# Tuning a minibinder against the LTD domain of ifp-1

The target is the LTD domain of the Caenorhabditis elegans intermediate filament protein ifp-1: NFQRFTRWYKGRVKISDVTADFVQLVNRSSKKSADVGGFKLIHEFGNKSVYVDLPVGLILAPKDSLKIYARGATHERGAVIAEIDFFDTTIHTNTSIRNTNNEVKSWFVYTS

The starting design is a 91-residue minibinder: QDPNDQVVTTRIEPLSDNRLLATAYDVEDDETQEFELEYNPSTGKYETLPTDELLKKGISIEVYLDGDTVKFILKEGNSIDQDTAKLEPLQ

This is the structural model for those sequences.
Amino acid sequence: NFQRFTRWYKGRVKISDVTADFVQLVNRSSKKSADVGGFKLIHEFGNKSVYVDLPVGLILAPKDSLKIYARGATHERGAVIAEIDFFDTTIHTNTSIRNTNNEVKSWFVYTS
Amino acid sequence: QDPNDQVVTTRIEPLSDNRLLATAYDVEDDETQEFELEYNPSTGKYETLPTDELLKKGISIEVYLDGDTVKFILKEGNSIDQDTAKLEPLQ
Repeated sequence: NFQRFTRWYKGRVKISDVTADFVQLVNRSSKKSADVGGFKLIHEFGNKSVYVDLPVGLILAPKDSLKIYARGATHERGAVIAEIDFFDTTIHTNTSIRNTNNEVKSWFVYTS
Repeated sequence: QDPNDQVVTTRIEPLSDNRLLATAYDVEDDETQEFELEYNPSTGKYETLPTDELLKKGISIEVYLDGDTVKFILKEGNSIDQDTAKLEPLQ
């Protein structure tokens, strides 16, 4: 059905993992830093949503990663903490990271 | 999609009646990877043909039309990249 070219782009920021303890973001660029200050993480499960606003000045160097911890998890000092005891990975769960314009940059999905 | 936030660009082109070729170009590393997609009438989508390599990596691509909009879904395990584009006119 296609008779013409379509282009699609992958950006720098990816959700690389969601565990009970943390959501991990990675900058998949080998060359450019990613400013994730003010980005929003949304963790949706069942009829619930948990929102985390990332602080201003948070920058991921090329290939670097960042963990956003659940409140009940062991974490380093100064970590970004979500207001949930543990993230849900046991049911259908949609986790997204959105830029300051509310555009989704990455999803991470568990299916039940 | 922000063109200044590009790590990979992907071109979709017809290969045959029910097949598309997706060519992913990593702009930073100057590397190309090709994926063959086949139309699945059960889902209404063009879907990557499974290979041992793609299954081991957990990689799949789905492409479908919604009106004049192309929907693009890349899965890497549980991680999902989505985008949309308008159909481009023939050259």

The site is built mostly from strands. The binder's first strand pairs with the target backbone at T6, W8 and K10, while binder N78 and I80 pair with target V109 and W107. The target also presents aromatic side chains, including F2 and W8, and basic ones, including K10, R12 and R28.

Every structure and binding effect described here comes from computation, with nothing measured. Each candidate makes one or more replacements in the working design, the best variant so far, and is compared with it.

## The paired strands and their flanks

What does P14V do in the binder's first strand? It is predicted to leave binding about the same. Proline rests against target F2 and Q3, whereas valine keeps only F2. Neighboring binder E13 gains a backbone hydrogen bond with target R4, but other contacts lapse, and the starting design stays.

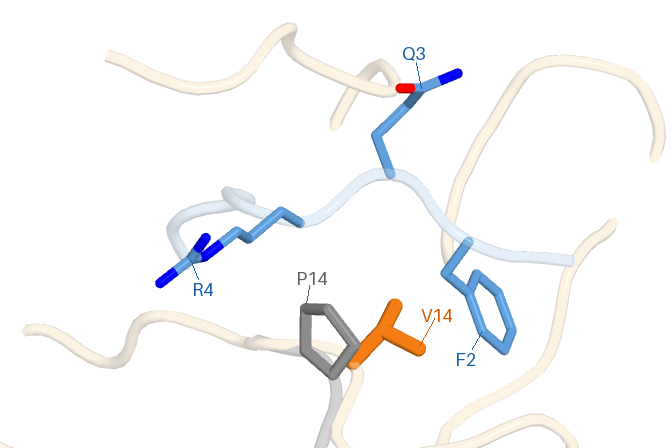
P14V beside target F2, Q3 and R4, with the old side chain in gray, the new one in orange and target residues in blue. These views use one predicted model apiece and draw its polar contacts as dashes; the text follows the consensus of the predictions, so the two can differ.

How does T10M fare further back along that strand? This replacement is predicted to boost binding. Both side chains lie against target W8, but the binder shifts, and the position's backbone hydrogen bond moves from target W8 to T6. A nonpolar side chain may suit the tryptophan's surroundings better than threonine's hydroxyl, although the shift makes the cause hard to isolate. T10M enters the working design.

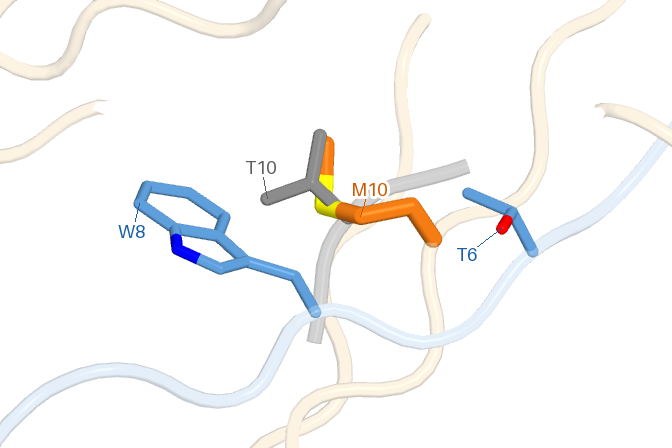
T10M with target T6 and W8.

What comes of adding arginines through E13R+N78R? Predicted stability hardly moves, so neither is kept. Binder position 13 exchanges a hydrogen bond to target Q3 for contact with F2. Binder R78 extends its packing from target F108 to V109 and Y110, keeping the backbone pairing with V109 but losing asparagine's side-chain hydrogen bond. These trades may cancel.

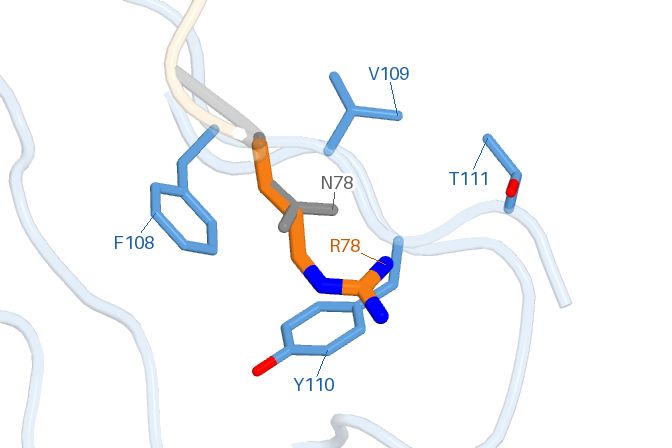
N78R with target F108, V109, Y110 and T111.

Does E13I+E28D make a difference? Binding is predicted to stay level, and the working design stands. Binder I13 loses the hydrogen bond to target Q3 and only grazes F2. In a binder loop, E28 forms salt bridges with target R12 and K32, while the shorter aspartate holds on to K32 alone, which may be enough.

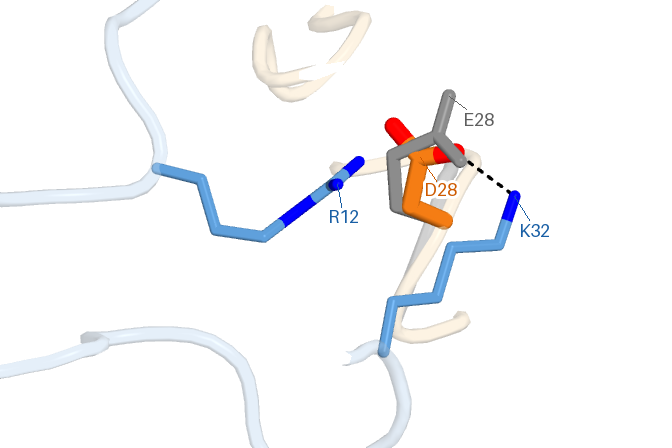
E28D with target R12 and K32.

## Facing the target's N-terminal segment

What happens when R11D reverses a charge? The candidate is predicted to diminish binding and is set aside. Binder R11 only brushes target Q3, R4 and F5, whereas aspartate forms a salt bridge with R4. That looks attractive, so the local contacts do not explain the result. Losses elsewhere, including binder V8 against target K10, may outweigh the new pairing.

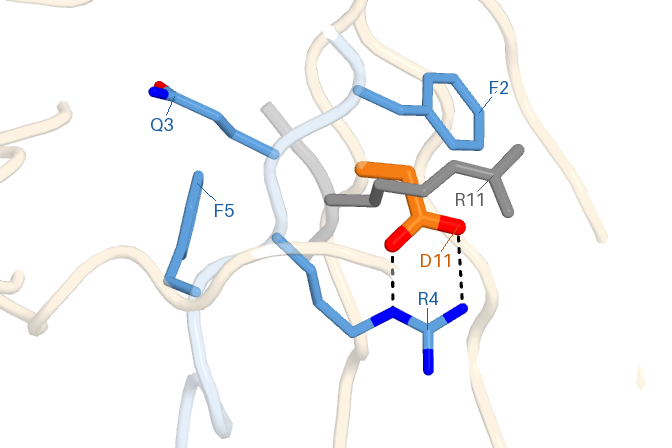
R11D with target F2, Q3, R4 and F5.

How does the smaller side chain of M10V compare? The complex is predicted to be about as stable, and methionine stays. Valine preserves the backbone hydrogen bond with target T6 but gives up the packing on W8. Since valine resembles threonine in shape yet matches methionine here, nonpolar character plausibly matters more than reach.

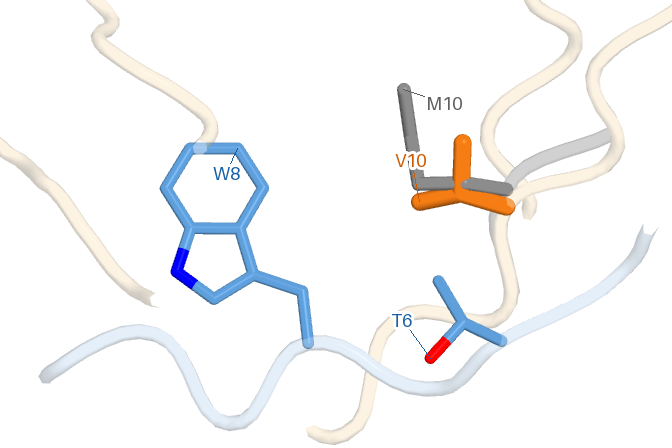
M10V with target T6 and W8.

And what of R11E+K86T? Together they are predicted to destabilize the complex severely, and both are dropped. Binder E11 skims target R4 and F5, and position 86 keeps its backbone hydrogen bond to target T6. Elsewhere, binder D68 loses its salt bridge with target R4. Given R11D, the acid at position 11 is a suspect, but K86T cannot be cleared, and the modest local changes leave the size of the drop unexplained.

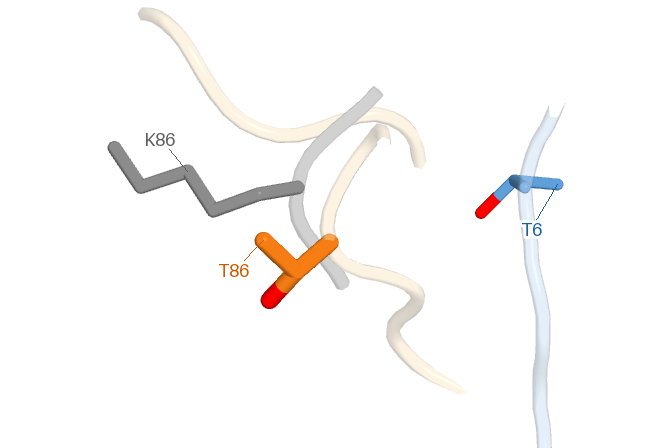
K86T with target T6.

Does P14S change the picture? Yes, serine is predicted to stabilize the complex. Where proline simply leans on target F2, serine keeps that contact and adds hydrogen bonds to target N1 and the F2 backbone. Proline has no amide hydrogen to donate, so replacing it can extend strand pairing. Valine brought no gain in the earlier pose, which suggests that serine's hydroxyl or small size also matters. P14S is carried forward alongside T10M.

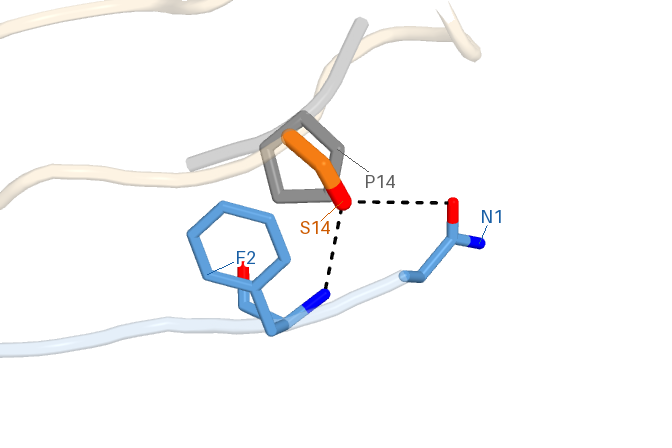
P14S with target N1 and F2.

## The loops and the rim of the site

Where does N4D+D52S leave the design? It is predicted to diminish binding and is not retained. Binder D4 keeps the backbone pairing with target R12 and gains a hydrogen bond to N99 and a salt bridge with K105. However, it loses asparagine's contact with target A34 and hydrogen bond to the D35 backbone. Binder position 52 makes no lasting target contact in either form. The missing amide donor may be the cost, though an effect of D52S on the binder's helix remains possible.

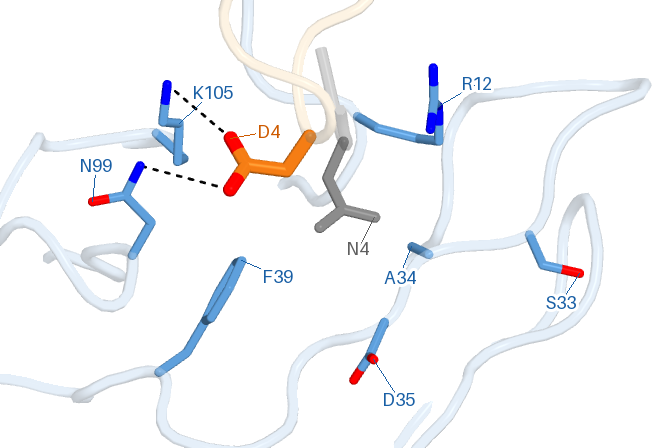
N4D with target R12, S33, A34, D35, F39, N99 and K105.

What does S79N do in the binder's seventh strand? The replacement is predicted to destabilize the complex, so serine remains. Both residues hydrogen-bond to the backbone of target I15. Asparagine adds bonds to target S106 and the W107 backbone but no longer sits against F108. A snug fit may be worth more here than extra polar contacts, which must repay the cost of shedding water.

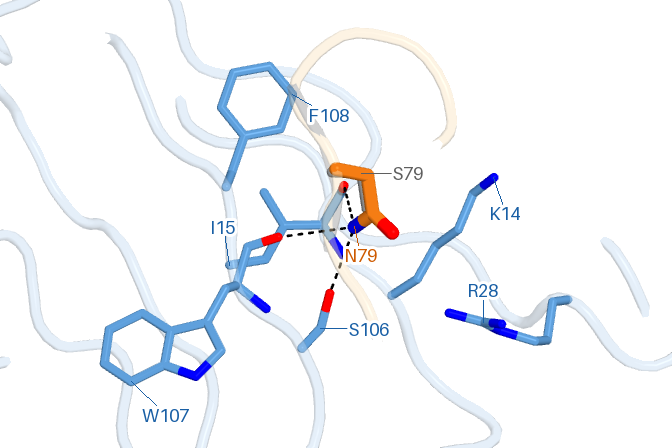
S79N with target K14, I15, R28, S106, W107 and F108.

How does the complex respond to D2R+V7M? Its predicted stability is essentially unchanged, and neither replacement is adopted. Binder D2 pairs with target K105 while sitting near the like-charged E103. Arginine reverses the arrangement, so attraction still comes with repulsion, and it trades a hydrogen bond to target N99 for contact with Y9. Binder M7 keeps valine's contact with target Y9 and also reaches R7.

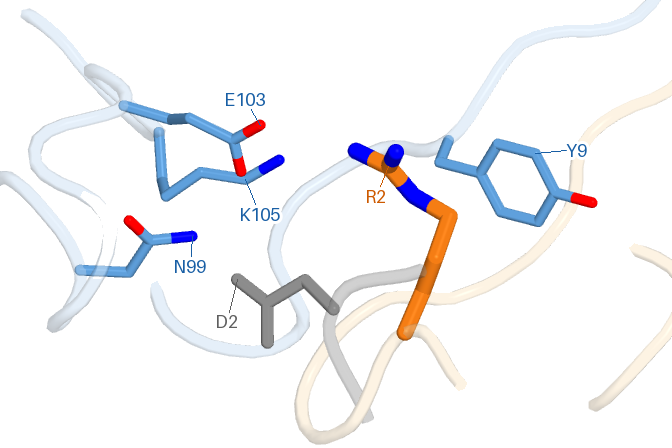
D2R with target Y9, N99, E103 and K105.

Does removing a charge with E13T matter? No appreciable change in binding is predicted, and glutamate stays. Threonine rests against target Q3 just as glutamate does, suggesting that this contact needs no acid.

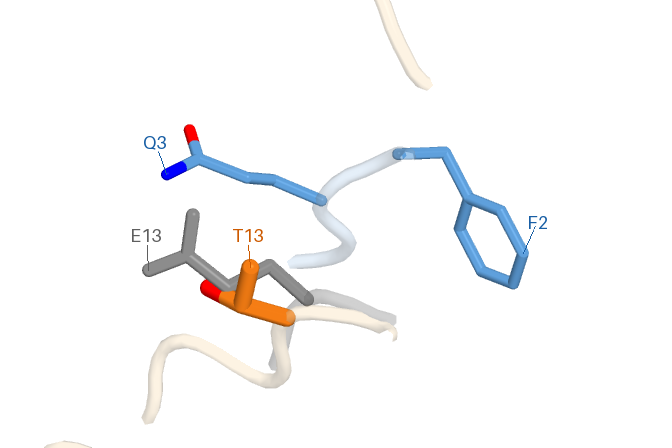
E13T with target F2 and Q3.

What follows from Q1N+E28W? This pair is predicted to diminish binding and is left behind. The binder's first residue goes from no persistent contact to a glancing one with target Y9. Binder W28 lies against target K32 but forfeits the salt bridges with R12 and K32. Because aspartate was tolerated here, the lost negative charge is the likelier cause, though neither replacement is tested alone.

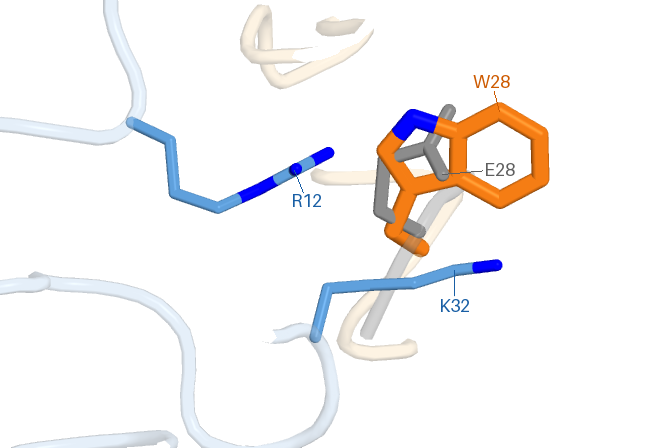
E28W with target R12 and K32.

## Around target W8, K10 and F2

What is the effect of F72L+A85I? The combination is predicted to boost binding. Binder L72 keeps phenylalanine's contact with target W8 while letting go of T6. Binder A85 scarcely reaches target T6 and R7, but isoleucine settles against R7 and W8. Binder L65 also comes to meet target F2. Trimming one side chain and enlarging another may improve the nonpolar fit around the tryptophan, although the credit cannot be divided. Both join the working design.

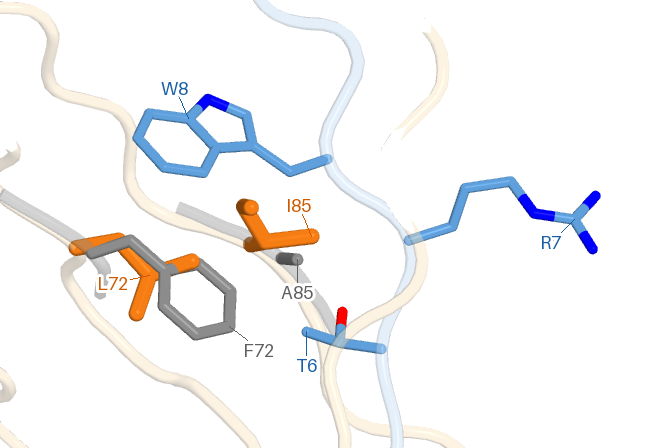
F72L+A85I with target T6, R7 and W8.

How does Q6Y+D83M turn out? It is predicted to diminish binding sharply and is discarded. Binder Y6 retains the backbone pairing with target K10 and spreads across K10, G11, R12 and R28, but loses glutamine's hydrogen bond to R12. Binder M83 touches target W8, as aspartate did. The lost hydrogen bond, the added bulk or the removal of an acid facing a basic site could each contribute.

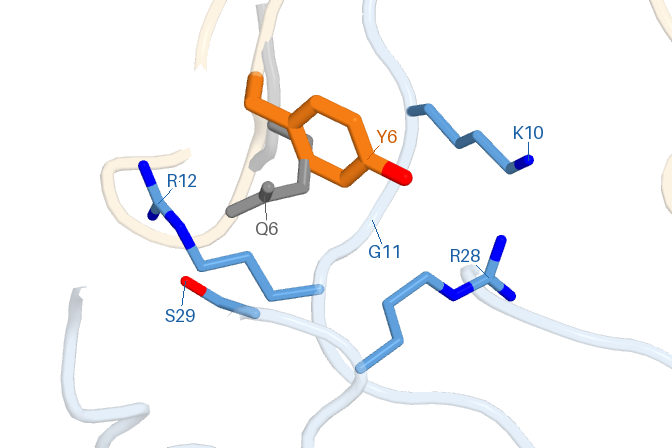
Q6Y with target K10, G11, R12, R28 and S29.

Does E13L+L65F shift the balance? Predicted binding is much as before, so the working design is unchanged. Binder L13 makes only faint contact with target F2 and Q3, where glutamate rested on Q3. Binder F65 meets target F2 just as leucine does, with no evident benefit from the ring.

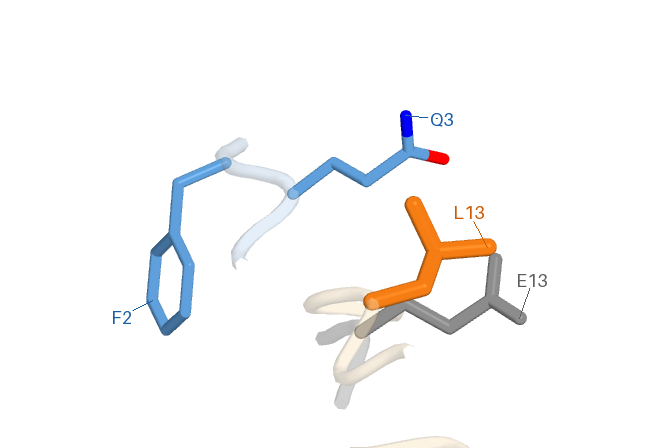
E13L with target F2 and Q3.

What happens with V8D+L90V? This candidate is predicted to destabilize the complex greatly and is not kept. Binder D8 maintains the backbone pairing with target W8, touches that residue, and turns valine's packing on K10 into a salt bridge. Binder V90 keeps leucine's contact with target R4 and adds F5. Meanwhile, binder N4 and Q6 lose hydrogen bonds to target D35 and R12, respectively. Aspartate is a poor strand former and costly to bury, which may outweigh its salt bridge, but L90V could share the blame.

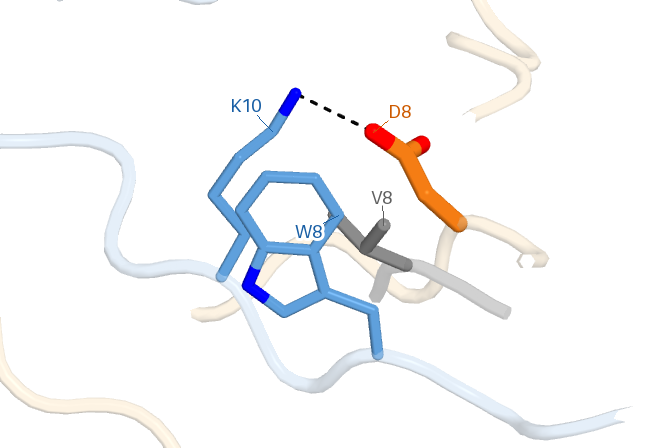
V8D with target W8 and K10.

## The interface as a whole

The best design of the series carries T10M+P14S+F72L+A85I, which together are predicted to boost binding greatly over the start: QDPNDQVVTMRIESLSDNRLLATAYDVEDDETQEFELEYNPSTGKYETLPTDELLKKGISIEVYLDGDTVKLILKEGNSIDQDTIKLEPLQ

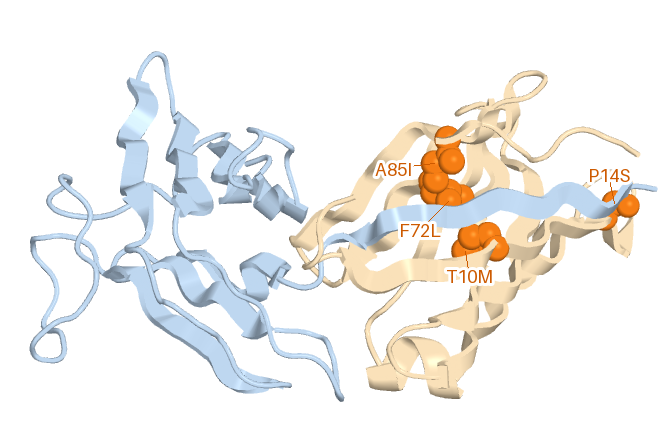
The final complex, with the target in pale blue, the binder in pale orange and side chains that differ from the start as orange spheres.

The predictions favor a binder anchored by backbone pairing. Binder positions 4, 6, 8, 10, 12 and 14 run along target R12, K10, W8, T6, R4 and F2, while binder N78 and I80 hold target V109 and W107. At binder position 14, a small residue able to hydrogen-bond, serine, does best. Position 10 favors a nonpolar side chain, either methionine or valine, and binder L72 and I85 together suit the surface around target W8.

At the rim, the favored binder keeps an acid at 28 facing target K32, amides at 4 and 6, and a compact serine at 79. Position 13 accepts varied chemistry with little predicted effect.

The predictions argue against an acid at binder position 11 and asparagine at 79. With less certainty, because the evidence comes from paired replacements, they also disfavor aspartate at 4 or 8, a large aromatic at 6 or 28, and methionine in place of D83. Although this site is rich in basic residues, a new salt bridge is not enough: the predictions favor continuous strand pairing and well-fitted nonpolar packing, with the existing polar contacts preserved.